An arginine on one of the target's helices meets the antibody in two ways, through a salt bridge and through a backbone hydrogen bond. Around it lies a site made of helices, strands and loops, with hydrophobic patches set among charged side chains. The target is a NIPSNAP domain-containing protein from Pseudonocardiaceae, possibly just one domain of it, and the binder is an antibody Fv.

Target sequence: MEFRCIKVRLHPGRRARAVEWMRSFGERYSEAVEAMNNNGLRHEVVFLGSDADGDYLLMMQASDDFAATTRAFLNSTLPIDREALAVLDDIGERGQELPVLVQLHANE

Starting Fv: VH: EVQLQQFGAELVKPGASVKISCKASGYNFIFALMDWVKQSHGKSLEWIGDIDPFYGETVYNQKFKGKATLTVDKSSSTAYMELRSLTSEDTAIYYCARNRSLVFDHWGQGTSVTVSS VL: DIVMTQSPSSLSVSAGEKVTMSCKSSQSLYDSTTKYIHLAWYQQKPGQPPKLLISGASTRASGVPDRFTGSGSGTDFTLTISSVQAEDLAVYYCQNSLTDHTTFGAGTKLELK

Here is the predicted structure of the unmutated complex.
């Protein structure tokens, strides 16, 4: 299990659209899980943050193979994934991977 | 607006290499694959390969393995294709295209590569 | 590789006429997991790059006029232009994307009389 964090800087004025988009996954939960199973994404938690330069999302993800997961997401023909890519075009100014400093797992 | 900028022409000698560029703007470069397509004069489109700009992972058409090398520079949102050991058969227009959901929804204007002695 | 066969190789019609062109694949382009048909159509006008017209066999891309209709399933696909306009002069290509190796048909050239 590998983890990554993608920081997506939002265009000015896009905070409300980003929140609306993220909350839509609650209403479309089973569709979102189907999409995650299709690309191999095991976990995702999305945070909203702010700093002097504006708003951003932190997308924390887990997968066994992120190169494969990323390719499958970008190639996905599932409606929820195509919509996600369109929203990212609309709201996202730039994305960057944040470095992982430590990964700890307790027993389950 | 999504734009893919290519430069219009390269004239090269047989046996040389050429590296052509595709500068992307109007979208986040890491959220789409970039594909390259060859079109010889009077002929159909041939897919060369693609690259994941986040990880640099590539998939090539077997016909172009050893001929084409795809790379990216994330900091400049630019994709590159190098063609090596050029022959007259490599004379063509080369397009970059943004790949979303396995279709090419935006294309560059193409770079014309002419191989002549 | 999946072979894409387009017919006819060229068409010559008058403005306002209906045209139909065929694309056939050597195997089914239906993905039963995603329920998606991996067939797209592109228009290439003289001196221009290709432009996406249709994805998923029948879904028009943004900004594509209603006169363009994609249909078909399995291995047999059709692009129809209900009333040809002068600006529709182009070569039309079909594309398979079922596997990680994309292939194109040889094209159908549309000419106006």
């Amino acid at each position: 299990m590998e983890f990554r964090c993608i920081k997506v800087r939002l265009h000015p004025g896009r905070r409300a659209r980003a929140v609306e988009w993220m909350r839509s996954f609650g209403e479309r939960y089973s569709e979102a899980v189907e999409a995650m199973n299709n690309n191999g994404l095991r976990h995702e938690v999305v945070f909203l943050g702010s700093d002097a330069d504006g708003d951003y999302l932190l997308m924390m993800q887990a997968s066994d193979d992120f190169a494969a997961t990323t390719r499958a997401f970008l190639n996905s023909t599932l409606p929820i994934d195509r919509e996600a890519l369109a929203v990212l075009d609309d709201i996202g100014e730039r994305g960057q991977e944040l470095p992982v400093l430590v990964q700890l797992h307790a027993n389950e | 607006e999504v734009q893919l900028q290519q430069f219009g022409a390269e004239l090269v000698k047989p046996g040389a290499s050429v590296k052509i560029s595709c500068k992307a703007s109007g979208y986040n470069f890491i959220f789409a694959l970039m594909d390259w397509v060859k079109q010889s004069h009077g002929k159909s489109l041939e897919w060369i390969g693609d690259i994941d700009p986040f990880y640099g992972e590539t998939v090539y058409n077997q016909k172009f393995k050893g001929k084409a090398t795809l790379t990216v520079d994330k900091s400049s949102s630019t994709a590159y294709m190098e063609l090596r050991s050029l022959t007259s058969e490599d004379t063509a227009i080369y397009y970059c295209a943004r790949n979303r959901s396995l279709v090419f929804d935006h294309w560059g204007q193409g770079t014309s590569v002419t191989v002549s002695s | 590789d999946i072979v894409m066969t387009q017919s006819p190789s060229s068409l010559s019609v008058s403005a306002g006429e209906k045209v139909t062109m065929s694309c056939k694949s050597s195997q089914s382009l239906y993905d039963s997991t995603t329920k998606y048909i991996h067939l797209a159509w592109y228009q290439q006008k003289p001196g221009q790059p290709p432009k996406l017209l249709i994805s998923g066999a029948s879904t028009r891309a943004s900004g594509v006029p209603d006169r363009f209709t994609g249909s078909g399933s399995g291995t047999d696909f059709t692009l129809t232009i209900s009333s040809v306009q002068a600006e529709d002069l182009a070569v039309y290509y079909c594309q398979n994307s079922l596997t990680d190796h994309t292939t194109f048909g040889a094209g159908t050239k549309l000419e106006l009389k």

All structures here are computed, and every change in binding is a prediction rather than a measurement. Residues are numbered sequentially along each chain.

The arginine is target Arg71, and its partners are heavy-chain Asp50 and Glu57 in CDR-H2. From the same loop, Phe54 and Tyr55 cover the neighboring helix and strand surface. CDR-H1 lies against target Val8, Leu74, Leu88, Arg94 and Gly95. CDR-H3 runs along target residues 74 to 77 and directs heavy-chain Arg98 and Arg100 at target Asp89. Light-chain Tyr36 rests on target Thr77. Each variant is compared with the baseline, the best design up to that point.

Heavy-chain L33V and V59S together leave predicted affinity about unchanged. Val33 keeps the leucine's contact with target Leu74 and adds one with Arg71, while position 59 only grazes Arg71 with either side chain. A smaller aliphatic residue seems to be tolerated at 33, but the starting design remains the baseline.

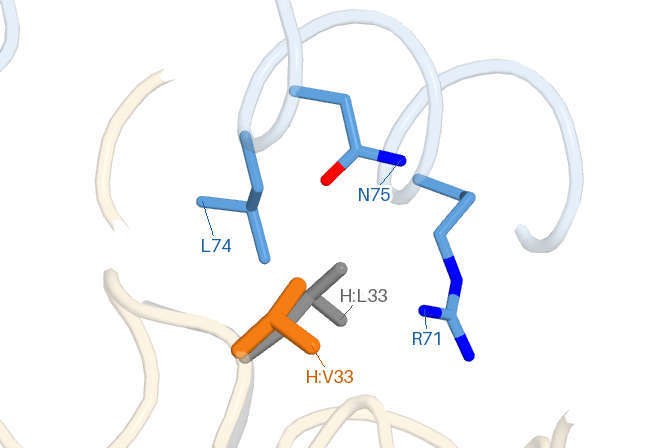
Heavy-chain L33V beside target Arg71, Leu74 and Asn75, with the old side chain in gray, the new one in orange and target residues in blue. Dashes in these pictures mark polar contacts in a single prediction; the discussion ignores those that don't recur across predictions.

With heavy-chain E57S and S101I, the design comes out far behind in the prediction. Ser57 retains the backbone hydrogen bond with target Arg71. Ile101 still lies against target Thr77 and Arg82, but loses the serine's hydrogen bonds to the backbone of Leu74 and Ser76. Isoleucine has no hydroxyl and its bulk may push the two backbones apart, making it the likelier cause, though the substitutions are not separated.

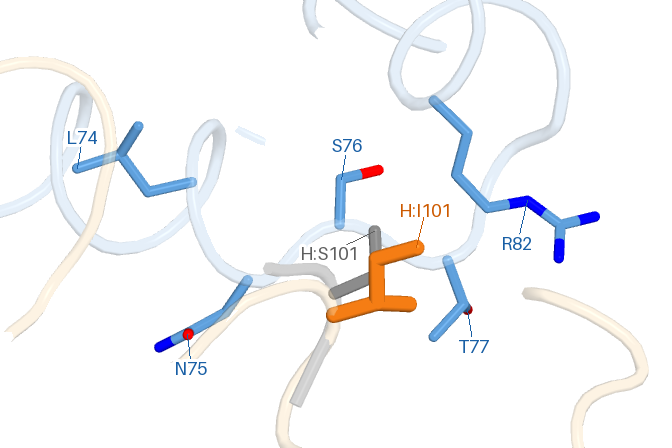
Heavy-chain S101I with target Leu74, Asn75, Ser76, Thr77 and Arg82.

Combining heavy-chain N28Y and S101L is predicted to diminish binding sharply. The complex cannot be modelled with confidence, so there are no new contacts to interpret. In the baseline, Asn28 sits against target Arg94 and Ser101 bonds to the target backbone. A large hydrophobic residue at 101 again accompanies a steep loss, but the tyrosine could share the blame.

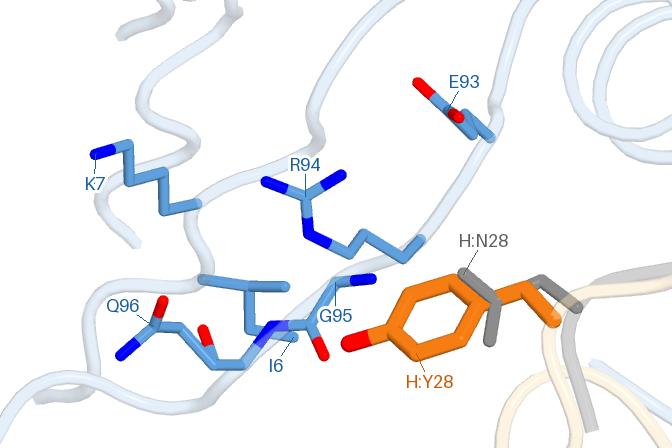
Heavy-chain N28Y with target Ile6, Lys7 and Glu93 through Gln96.

Heavy-chain L33F is predicted to destabilize the complex greatly. The ring touches target Arg71 and Asn75 as well as Leu74, yet heavy-chain Glu57 loses its backbone hydrogen bond with Arg71. The extra contact probably reflects crowding, with a rigid ring wedged into a space better suited to leucine or valine.

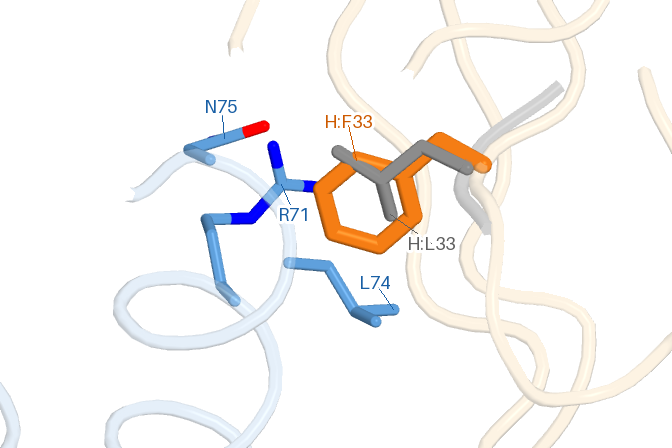
Heavy-chain L33F with target Arg71, Leu74 and Asn75.

With heavy-chain N28T, predicted affinity rises, and this variant becomes the baseline. Threonine lies against target Arg94 just as asparagine does, so that contact does not explain the gain. Its short, branched side chain may simply fit better beside the target strand.

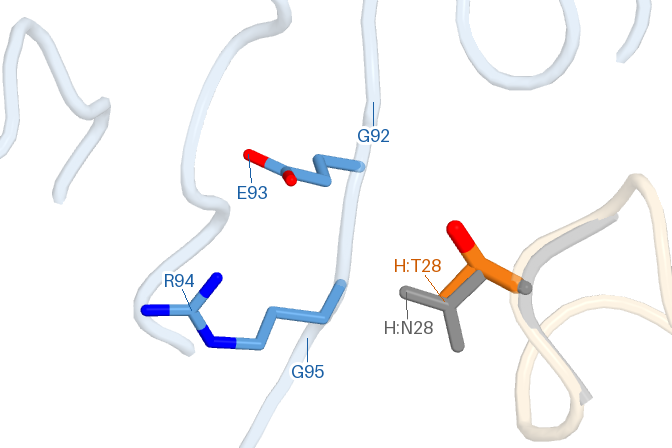
Heavy-chain N28T with target Gly92, Glu93, Arg94 and Gly95.

Heavy-chain Y27R with R100L gives a much lower predicted affinity. Arg27 forms a salt bridge with target Asp89, which the tyrosine scarcely reaches. Leu100 stays on target Leu85 but gives up the arginine's salt bridge with Asp89 and its hydrogen bond to the Leu85 backbone. Heavy-chain Phe31 also comes off target Leu88. The new salt bridge does not rescue the pair, and the cost could lie in a disturbed CDR-H1, a nonpolar residue at 100, or both.

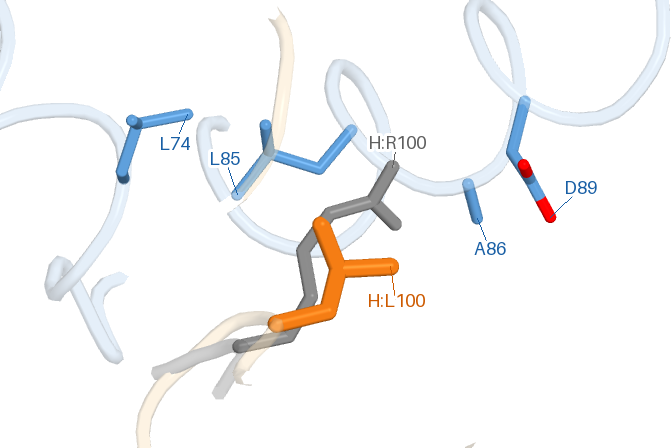
Heavy-chain R100L with target Leu74, Leu85, Ala86 and Asp89.

Heavy-chain L33F, now on the Thr28 baseline, again finishes far behind in the prediction. The ring spreads over target Arg71, Leu74 and Asn75, and the backbone hydrogen bond between heavy-chain Glu57 and Arg71 disappears as before. A new contact between heavy-chain Phe31 and target Ile6 does not make up for it.

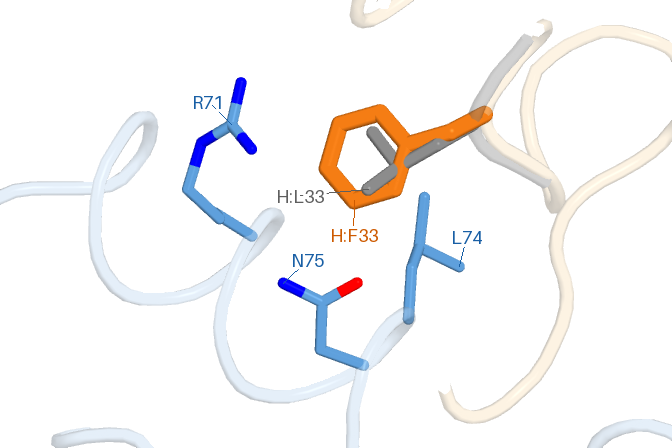
Heavy-chain L33F with target Arg71, Leu74 and Asn75.

On introducing heavy-chain D52Y, predicted affinity falls steeply. The aspartate is only just within reach of target Ala67, Thr70 and Arg71, whereas the tyrosine presses on Thr70 and Leu74. Heavy-chain Tyr55 loses its own contact with Thr70, and Glu57 its backbone hydrogen bond with Arg71. The ring appears to displace its neighbors, so a lightly engaged position does not necessarily have room to spare.

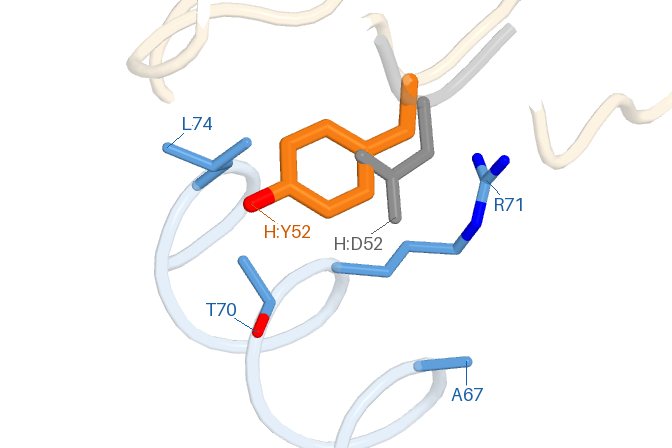
Heavy-chain D52Y with target Ala67, Thr70, Arg71 and Leu74.

Light-chain T34Y makes no appreciable difference to predicted binding and is not kept. The threonine brushes target Asn38 and Thr77, and the tyrosine extends to lie on Asn38 and Leu78. This part of the interface seems to have space for a ring without rewarding it.

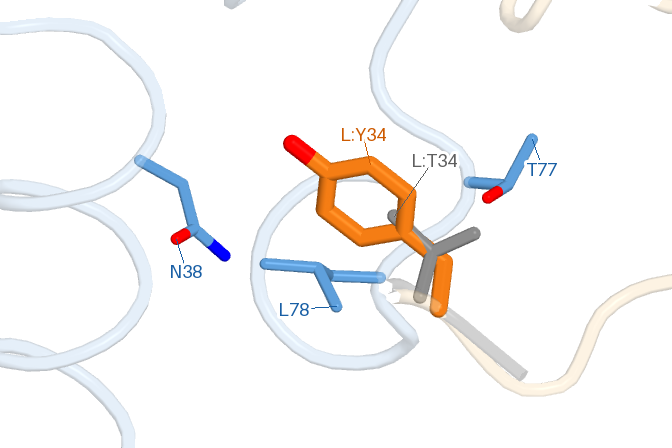
Light-chain T34Y with target Asn38, Thr77 and Leu78.

For heavy-chain Y55I, predicted affinity is lower. The tyrosine covers target Phe66, Ala67 and Thr70 and hydrogen bonds to Arg4, while isoleucine holds only Ala67. Heavy-chain Glu57 trades its backbone hydrogen bond with target Arg71 for a salt bridge. A short branched side chain probably cannot span this helix face as a flat ring does.

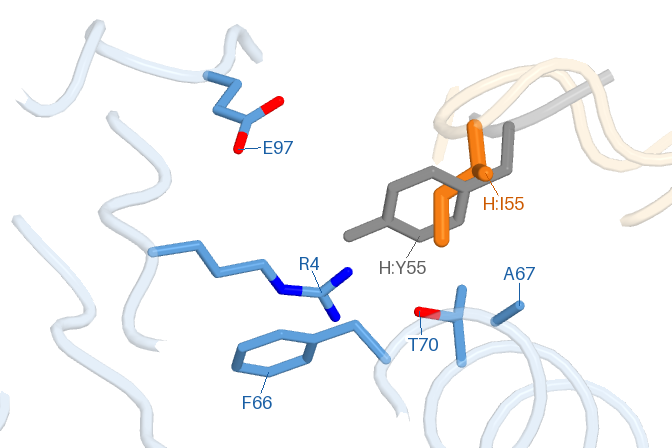
Heavy-chain Y55I with target Arg4, Phe66, Ala67, Thr70 and Glu97.

The variant carrying light-chain Y36F comes out level in the prediction, and the baseline stands. Both rings rest on target Thr77, which suggests that the tyrosine hydroxyl contributes little here.

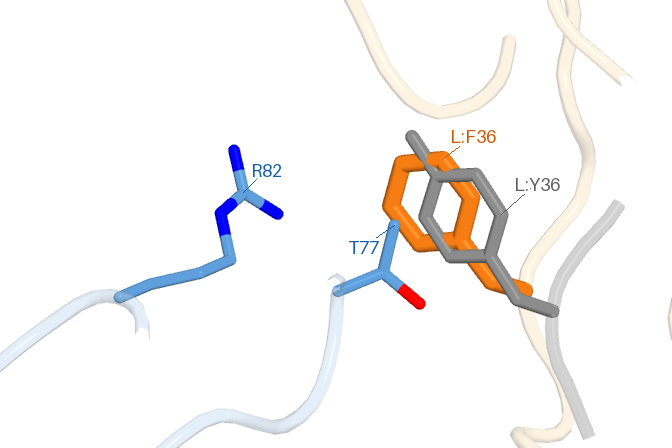
Light-chain Y36F with target Thr77 and Arg82.

Heavy-chain D50Q paired with light-chain Y36T is predicted to diminish binding. Gln50 offers target Arg71 a neutral hydrogen bond in place of a salt bridge, and heavy-chain Glu57 loses its backbone bond with that arginine. Light-chain Thr36 keeps the contact with target Thr77 and adds a hydrogen bond. The weaker hold on Arg71 is a plausible cause, although removing the light-chain ring may also count.

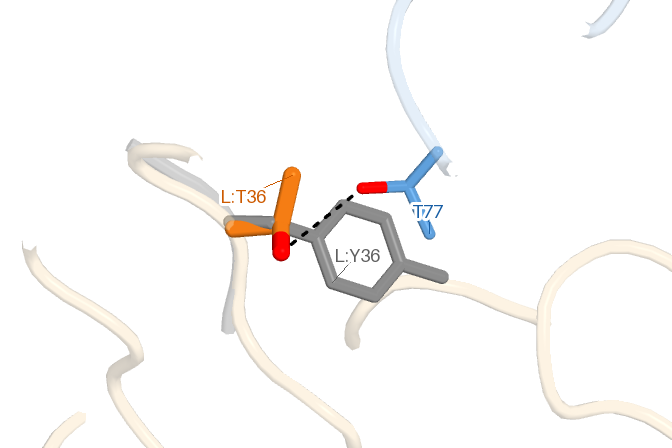
Light-chain Y36T with target Thr77.

After heavy-chain Y55F and T58S, predicted affinity holds roughly steady, and neither is carried forward. Phe55 remains on target Phe66 and Ala67, without the hydrogen bond to Arg4 or the contact with Thr70. Position 58 stays at the fringe of target Arg71. Set beside the isoleucine result, this suggests that the ring at 55 matters more than its hydroxyl.

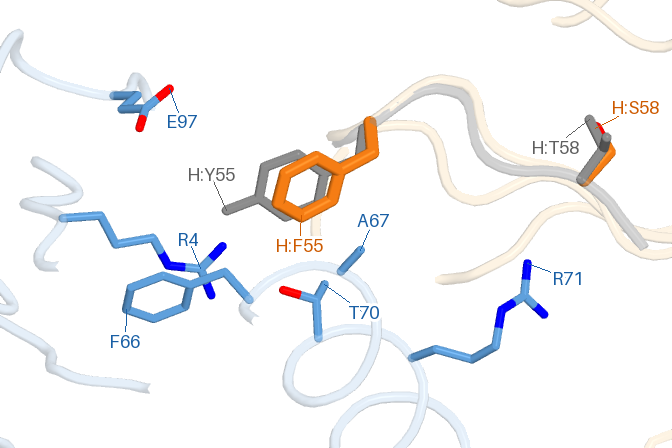
Heavy-chain Y55F and T58S with target Arg4, Phe66, Ala67, Thr70, Arg71 and Glu97.

Heavy-chain L33Y is predicted to destabilize the complex severely. The tyrosine contacts target Arg71 and Leu74, and the backbone hydrogen bond from heavy-chain Glu57 to Arg71 is lost. This mirrors phenylalanine and points to the size and shape of the ring as the problem.

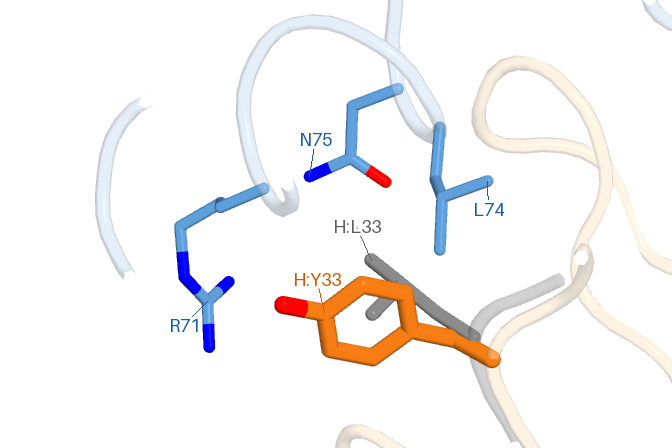
Heavy-chain L33Y with target Arg71, Leu74 and Asn75.

Heavy-chain L102R together with light-chain T33K comes out ahead in the prediction, and both enter the baseline. Arg102 lies against target Asn75 as the leucine does, light-chain position 33 has no persistent contact before or after, and heavy-chain Ser101 slips off target Arg82. These contacts do not account for the gain. Arginine may suit the polar asparagine better, or the added positive charge may help at a distance, but neither substitution can be credited alone.

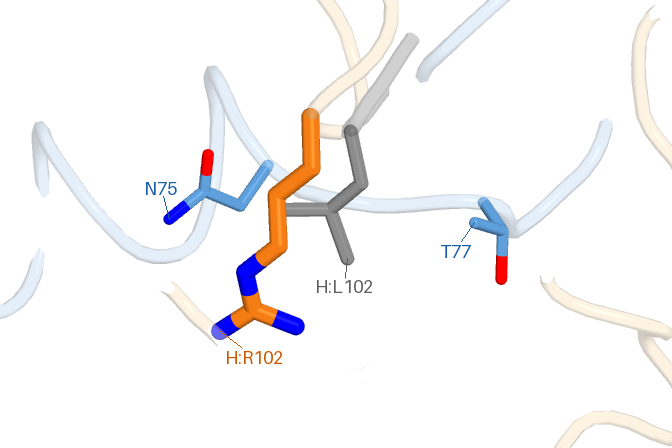
Heavy-chain L102R with target Asn75 and Thr77.

Heavy-chain F54L and R100Q are together predicted to boost binding, and the baseline takes on both. Leu54 only skims target Arg4, Ile6 and Glu97, where the phenylalanine sits firmly. Heavy-chain Tyr55 now lies against Glu97 and hydrogen bonds to it, perhaps using the vacated space. Gln100 stays on target Leu85 without the salt bridge to Asp89. Elsewhere, heavy-chain Ser101 regains target Arg82 and Leu33 loses a contact with Arg71. Which substitution helps is unresolved, but the salt bridge at 100 appears dispensable, so its loss alone is unlikely to explain the earlier Y27R and R100L result.

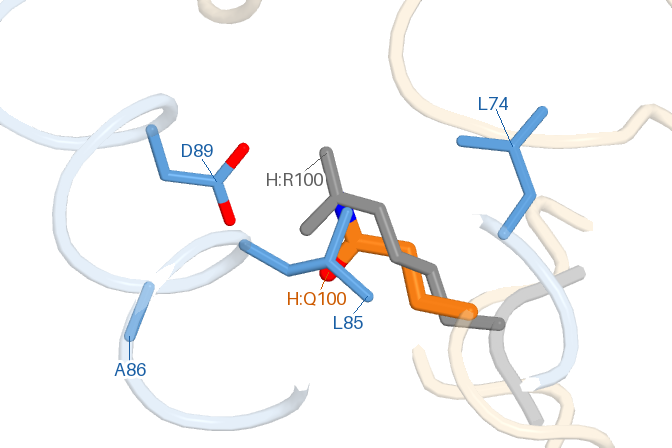
Heavy-chain R100Q with target Leu74, Leu85, Ala86 and Asp89.

With heavy-chain R98S, predicted affinity falls. Serine makes no lasting contact with the target, and the arginine's salt bridge with Asp89 is gone. Heavy-chain Gln100 picks up a hydrogen bond to Asp89, evidently an incomplete replacement. With position 100 already neutral, the aspartate seems to need Arg98 as its charged partner.

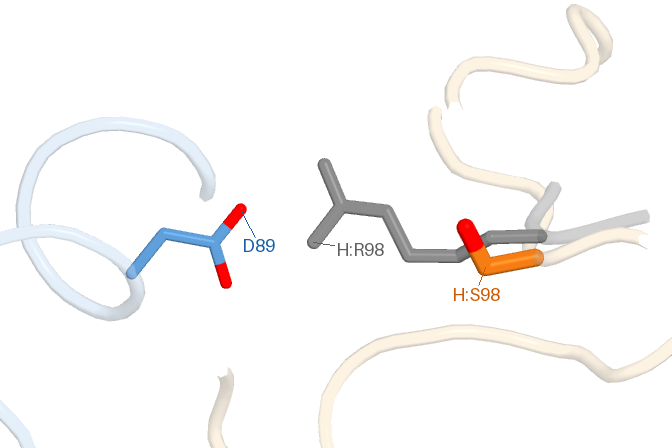
Heavy-chain R98S with target Asp89.

The variant with heavy-chain L33M and D50S comes out behind in the prediction. Met33 touches target Arg71 as well as Leu74, and heavy-chain Pro53 also reaches Leu74. Ser50, however, drops out of contact, taking away the salt bridge with Arg71, and heavy-chain Glu57 loses its backbone hydrogen bond. As with D50Q, removing the acid accompanies a loss, though the longer methionine could contribute.

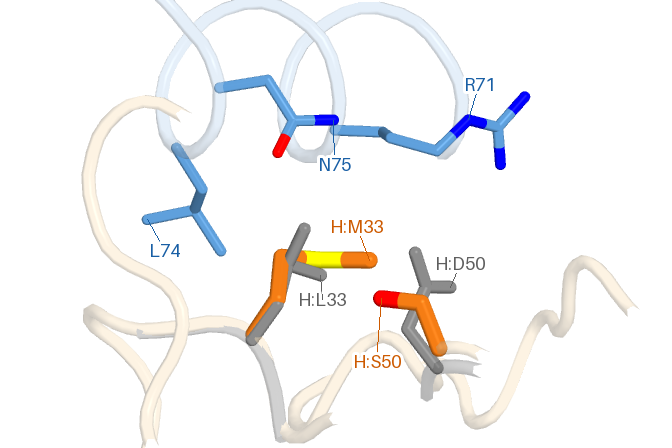
Heavy-chain L33M and D50S with target Arg71, Leu74 and Asn75.

The best design overall carries heavy-chain N28T, F54L, R100Q and L102R, along with light-chain T33K. Its predicted affinity is far higher than that of the starting Fv, and its interface is modelled with confidence. In that model, heavy-chain Thr28 also hydrogen bonds to the backbone of target Gly92, and light-chain Thr34 hydrogen bonds to target Thr77 and rests on Leu78.

Final Fv: VH: EVQLQQFGAELVKPGASVKISCKASGYTFIFALMDWVKQSHGKSLEWIGDIDPLYGETVYNQKFKGKATLTVDKSSSTAYMELRSLTSEDTAIYYCARNQSRVFDHWGQGTSVTVSS VL: DIVMTQSPSSLSVSAGEKVTMSCKSSQSLYDSKTKYIHLAWYQQKPGQPPKLLISGASTRASGVPDRFTGSGSGTDFTLTISSVQAEDLAVYYCQNSLTDHTTFGAGTKLELK

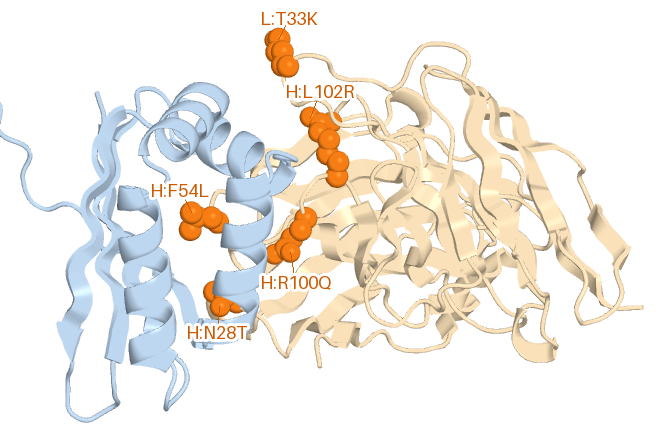
The whole final complex, with the target in pale blue, the binder in pale orange and side chains that differ from the start as orange spheres.

Against this target, the predictions favor a binder that pairs both Arg71 and Asp89 with an opposite charge, here heavy-chain Asp50 and Arg98. They also favor preserving the backbone hydrogen bond between heavy-chain Glu57 and target Arg71, since every variant that loses it comes out behind. Heavy-chain 33 calls for a modest aliphatic side chain on target Leu74, and heavy-chain 55 for an aromatic ring across target Phe66 and Ala67. Threonine is preferred to asparagine at heavy-chain 28, beside target Arg94.

The evidence from paired substitutions is less direct. It supports a small polar serine at heavy-chain 101, bonded to the backbone of target Leu74 and Ser76, as well as heavy-chain Leu54 with Gln100 and heavy-chain Arg102 with light-chain Lys33. Heavy-chain Ile30 and Phe31 supply hydrophobic contacts in the final model but are never varied, while light-chain 34 and 36 tolerate some change without a predicted gain.

The changes to avoid are aromatic rings at heavy-chain 33 or 52, loss of the ring at 55, loss of the charge at 98 and probably at 50, and most likely bulky hydrophobic residues at 101. Near target Arg71 in particular, the predictions favor keeping the existing polar bonds over adding more contact.